# Substitutions in an antibody Fv against a DUF6894 protein

The target is a DUF6894 domain-containing protein from Bradyrhizobium.

Target sequence: MSHFYFDIWDGEALVVDEEGLDLVSQRAAEVEAALSLADMARQLEPLASSDGLAVNVRDANGPVLRAIFVGKRVHSIN

Starting Fv, numbered sequentially along each chain: VH: QVQLVQSGAEVKKPGASVKVSCKAFGYTSTNHNIHWVRQAPGQGLEWVGWISFKSGETNYAQKFQGRVTMTRDTSISTAYMELSRLRSDDTAVYYCARTKNPSRYYNIWGQGTMVTVSS VL: DIQMTQSPSSVSASVGDRVTIACRASESVEIRLNWYQQRPGKAPQLLIYAADILQSGVPSRFSGSGSGTDFTLTINSLQPEDFATYYCQQDYSYLSTFGGGTKLEIK

All structures and binding changes described here are computed predictions, and none has been checked by experiment.

## Trial 1

Heavy-chain K100->H and N101->G, with light-chain Y94->N, are predicted to strengthen binding. In CDR-H3, histidine trades the lysine's salt bridge to target D17 for a hydrogen bond and still rests against target E19, G20 and L21. The other two positions make no lasting contact before or after.

Elsewhere, heavy-chain K54 gains a salt bridge to target D10, and heavy-chain Y105 gains packing and a hydrogen bond with target E32, while light-chain I31 eases off target L35. Glycine's flexibility may let the loop settle differently, but no substitution can be credited alone. All three enter the working design.

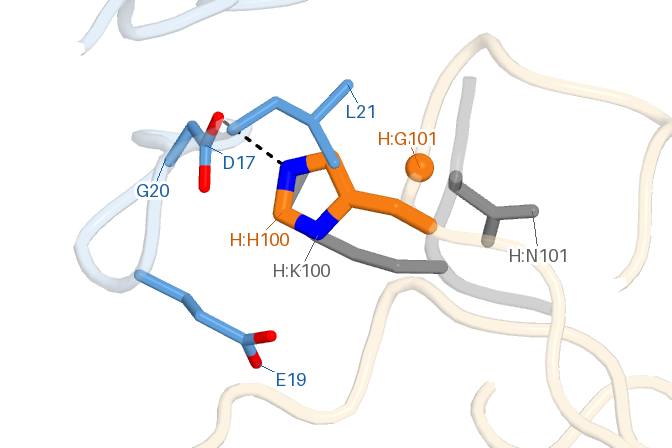
Heavy-chain K100->H and N101->G near target D17, E19, G20 and L21, with old side chains gray, new ones orange and target residues blue. Dashes in these pictures mark polar contacts in a single prediction; the description keeps to bonds found in a majority of the models.

## Trial 2

Heavy-chain R104->Y weakens predicted binding. This CDR-H3 arginine lies against target D39 and forms a salt bridge with it, although the positive target R42 is close. Tyrosine instead hydrogen-bonds to target Q43. Pairing with the acid apparently outweighs any repulsion, and the arginine stays.

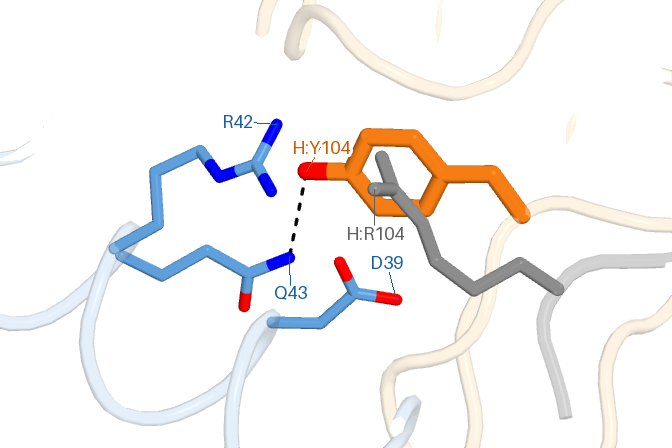
Heavy-chain R104->Y with target D39, R42 and Q43.

## Trial 3

Light-chain I31->T, R32->S and Y92->L are strongly disfavored by the calculation and are dropped. In the working design's CDR-L1, I31 only grazes target V31 and L35, whereas R32 lies against target L35, hydrogen-bonds to its backbone and pairs with target D39. In CDR-L3, Y92 makes a backbone hydrogen bond to target R42. The variant cannot be placed reliably, but losing the well-connected arginine is a plausible cause.

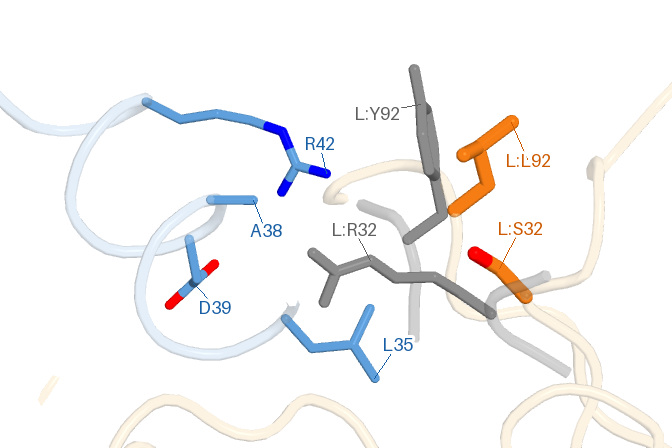
Light-chain R32->S and Y92->L with target L35, A38, D39 and R42.

## Trial 4

With light-chain D52->E and S56->K, predicted binding is weaker. In CDR-L2, D52 forms a salt bridge with target R27, and S56 sits against target M1 and D22. Both replacements are longer and may fit poorly, though the new structure is too uncertain to tell. Neither is kept.

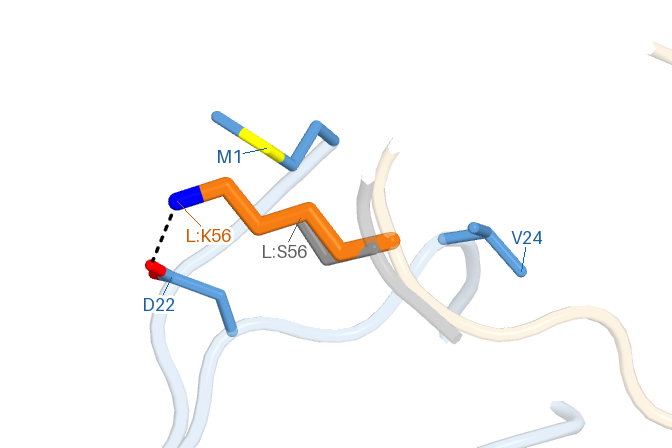
Light-chain S56->K with target M1, D22 and V24.

## Trial 5

Heavy-chain R98->K is predicted to weaken binding. Either residue at this CDR-H3 position forms a salt bridge with target E19, but with lysine, heavy-chain H100 loses its packing against target G20. Arginine's broad guanidinium group may hold the loop in a way that charge alone cannot. The working design retains it.

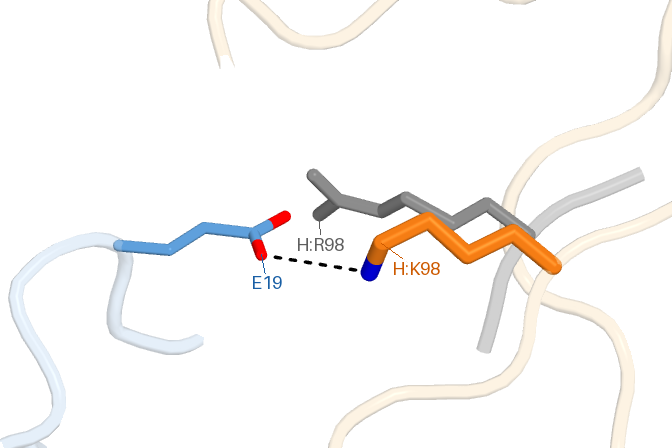
Heavy-chain R98->K with target E19.

## Trial 6

Combining heavy-chain R98->K and Y105->S with light-chain I53->F makes predicted binding much weaker, and the set is discarded. Beforehand, heavy-chain R98 pairs with target E19, heavy-chain Y105 engages target E32, and light-chain I53 nestles against the helical target residues A28 and V31. No dependable structure emerges afterward. The loss exceeds that from lysine alone, suggesting that serine is too short, phenylalanine too bulky, or both.

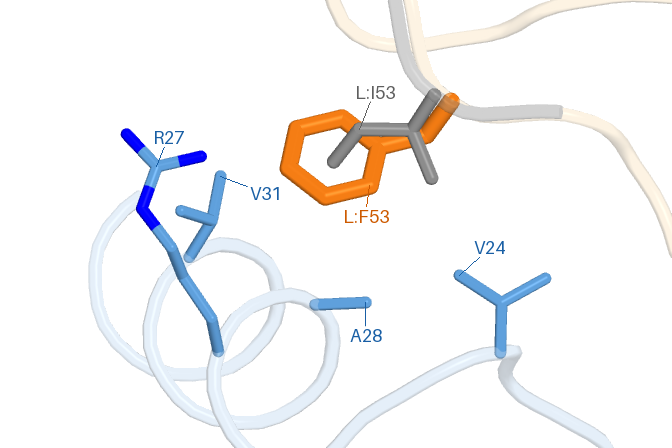
Light-chain I53->F with target V24, R27, A28 and V31.

## Trial 7

Light-chain R32->Y greatly weakens predicted binding. The tyrosine's contacts cannot be established, but a rigid, neutral ring is unlikely to reproduce arginine's combination of packing against target L35 and charge pairing with target D39. This position matters on its own, and arginine remains.

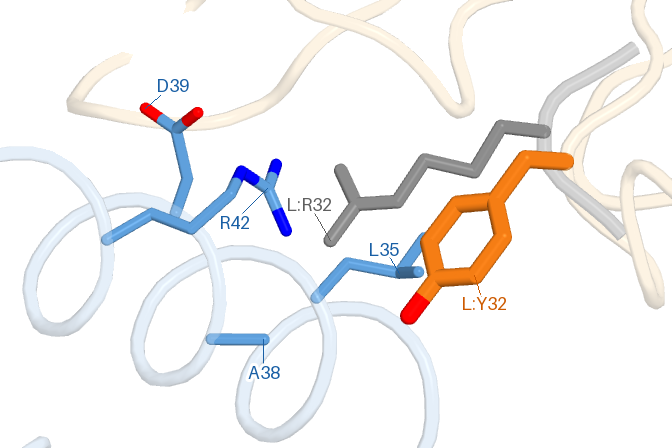
Light-chain R32->Y with target L35, A38, D39 and R42.

## Trial 8

Heavy-chain N31->D is disfavored by the calculation and is not adopted. The CDR-H1 asparagine touches target V15, while aspartate finds no stable partner. Heavy-chain R104 also loses packing against target D39, although light-chain I31 regains it against target L35. A negative charge may be unwelcome near the target's acidic D10 and D17.

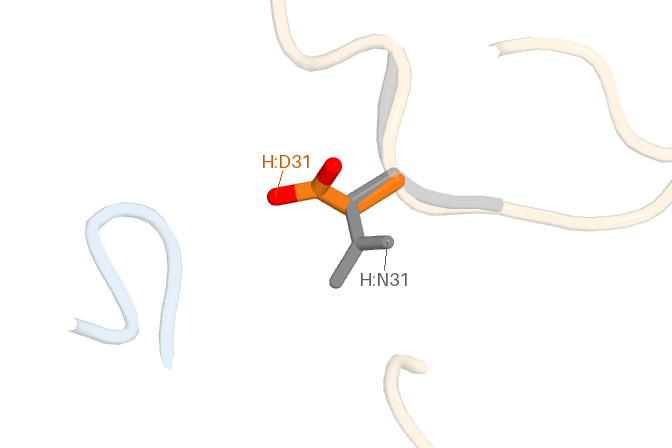
Heavy-chain N31->D, with the old binder laid onto the new pose and no target residue close enough to draw.

## Trial 9

With heavy-chain R98->H, predicted binding is weaker, so the working design is unchanged. The variant's placement is uncertain. Histidine is shorter than arginine and mostly uncharged at neutral pH, so it probably cannot replace the salt bridge to target E19.

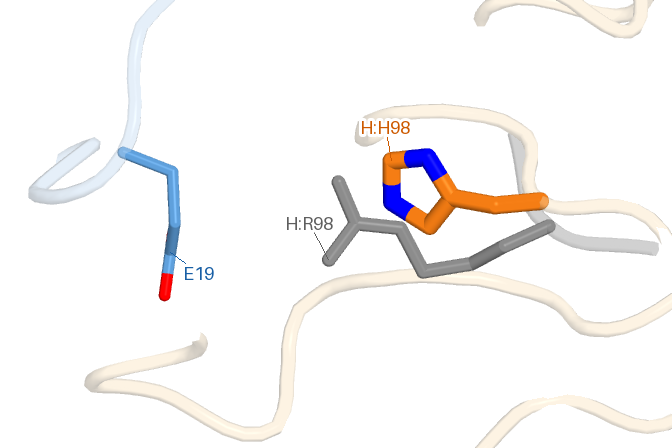
Heavy-chain R98->H with target E19.

## Trial 10

Heavy-chain R98->K together with light-chain R32->M is predicted to weaken binding sharply. The original arginines pair with target E19 and D39, respectively, and the variant gives no trustworthy view of what replaces those contacts. Methionine could cover target L35 but has no charge to offer, which may add to the cost already seen for lysine. Both arginines stay.

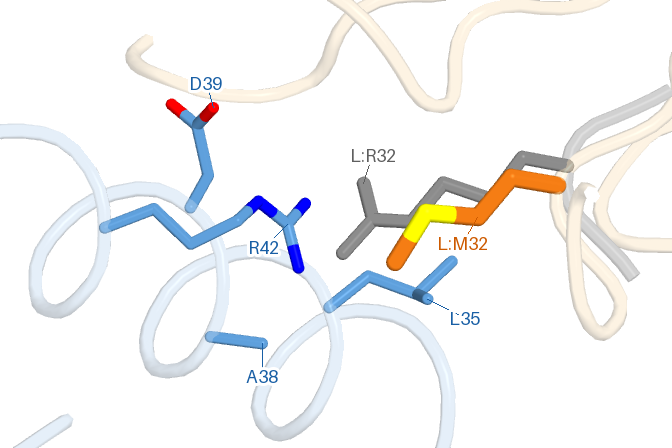
Light-chain R32->M with target L35, A38, D39 and R42.

## Trial 11

Heavy-chain Y27->T and P102->N, with light-chain Q55->V, leave predicted binding about the same. In CDR-H1, threonine turns a glancing contact with target E19 into a hydrogen bond. In CDR-H3, proline fits against target I8 and S36, whereas asparagine only brushes target S36, D39 and M40. Light-chain position 55 skims target V24 either way. A gain and a loss may cancel, and none of the three is carried forward.

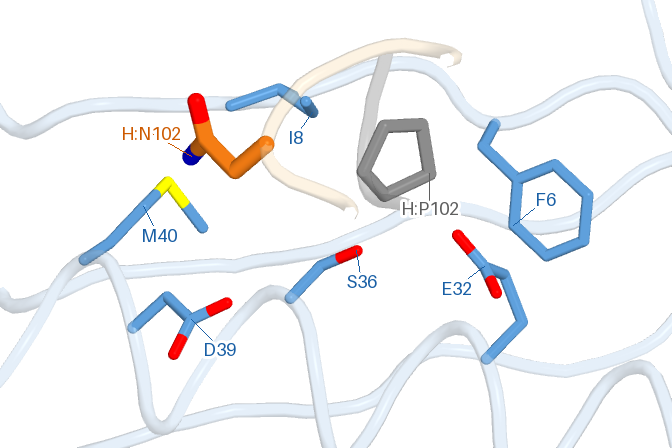
Heavy-chain P102->N with target F6, I8, E32, S36, D39 and M40.

## Trial 12

Heavy-chain F53->R is favored by the calculation and joins the working design. Neither residue at this CDR-H2 position touches the target consistently, so contacts do not explain the result. Longer-range attraction to the acidic target is one possibility.

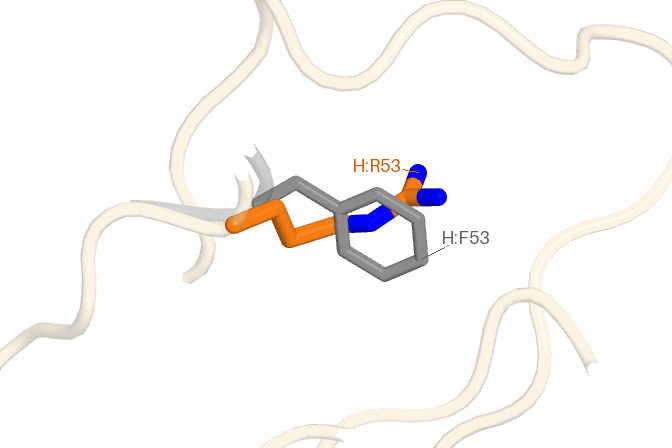
Heavy-chain F53->R, with no target residue close enough to draw.

## Trial 13

With heavy-chain S103->V and Y106->F, predicted binding is much stronger. In CDR-H3, the serine only grazes target E32 and S36, while valine settles against L35 and S36 on the target helix. Heavy-chain position 106 has no persistent contact in either form, and light-chain R32 loses its hydrogen bond to the backbone of target L35.

Covering a nonpolar patch with valine is a likely source of the gain, though the two substitutions are not tested separately. Both enter the working design.

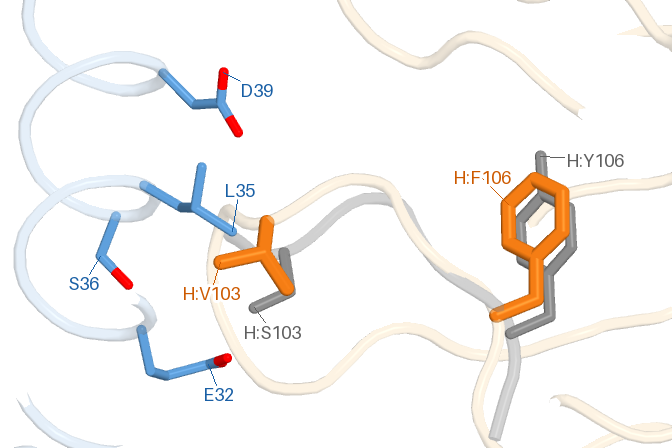
Heavy-chain S103->V and Y106->F with target E32, L35, S36 and D39.

## Trial 14

Heavy-chain P102->Q, with light-chain Y49->G and Q55->V, is strongly disfavored by the calculation. Glutamine keeps the proline's contacts with target S36 and M40 but loses target I8. Glycine gives up the framework tyrosine's faint contacts with target L23, A28 and E32, and light-chain position 55 has no regular partner before or after.

Heavy-chain H32 also loses a hydrogen bond to target E19, and heavy-chain V103 its packing against target L35. These scattered losses suggest that the loops shift, and the set is rejected.

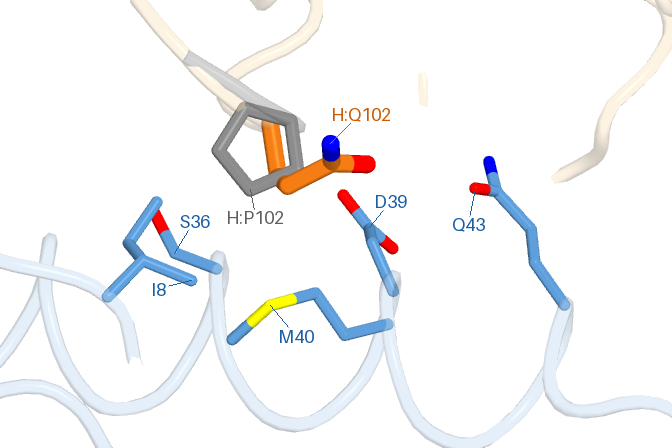
Heavy-chain P102->Q with target I8, S36, D39, M40 and Q43.

## Trial 15

Heavy-chain R104->N and light-chain Y92->E are predicted to weaken binding greatly, and neither is kept. Asparagine makes only marginal contact with target D39 and R42, forfeiting the arginine's packing and salt bridge. Glutamate preserves the backbone hydrogen bond to target R42 but gains no salt bridge. The lost charge pair echoes trial 2, although the light-chain substitution may also contribute.

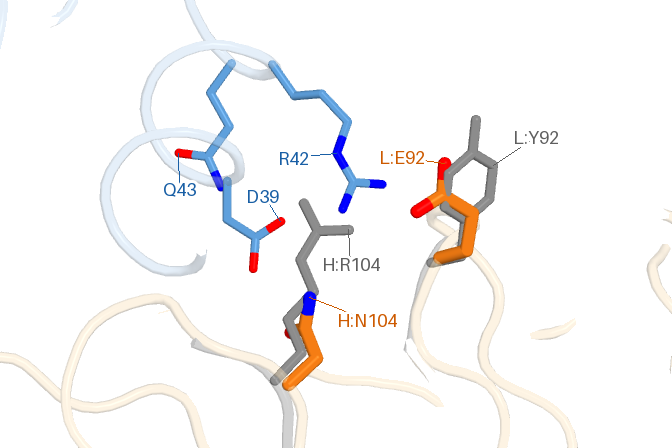
Heavy-chain R104->N and light-chain Y92->E with target D39, R42 and Q43.

## The final design

The best design comes from trial 13 and carries heavy-chain F53->R, K100->H, N101->G, S103->V and Y106->F, plus light-chain Y94->N. Its predicted binding is much stronger than that of the starting Fv, and its interface is modelled with moderate confidence.

Final sequence: VH: QVQLVQSGAEVKKPGASVKVSCKAFGYTSTNHNIHWVRQAPGQGLEWVGWISRKSGETNYAQKFQGRVTMTRDTSISTAYMELSRLRSDDTAVYYCARTHGPVRYFNIWGQGTMVTVSS VL: DIQMTQSPSSVSASVGDRVTIACRASESVEIRLNWYQQRPGKAPQLLIYAADILQSGVPSRFSGSGSGTDFTLTINSLQPEDFATYYCQQDYSNLSTFGGGTKLEIK

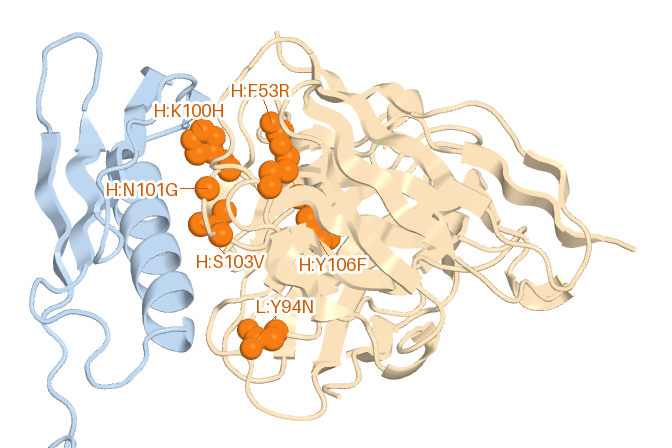
The whole final complex, with the target pale blue, the binder pale orange and side chains that differ from the start as orange spheres.

## What this target wants from a binder

The predictions favor arginines facing the target's acids: heavy-chain R98 at target E19, and heavy-chain R104 and light-chain R32 at target D39, despite the nearby target R42. Heavy-chain K54 and light-chain D52 add salt bridges to target D10 and R27. Arginine is also favored at heavy-chain position 53, without steady contact.

On the target's nonpolar patches, the favored designs use compact hydrophobic side chains: heavy-chain P102 at target I8 and M40, heavy-chain V103 at target L35, and light-chain I53 at target A28 and V31. The polar rings of heavy-chain H100 and Y105 supply packing and hydrogen-bond to target D17 and E32. These preferences rest on combined substitutions and are less certain individually.

The calculations argue against replacing the three salt-bridging arginines, even with lysine at heavy-chain position 98, and against aspartate at heavy-chain position 31.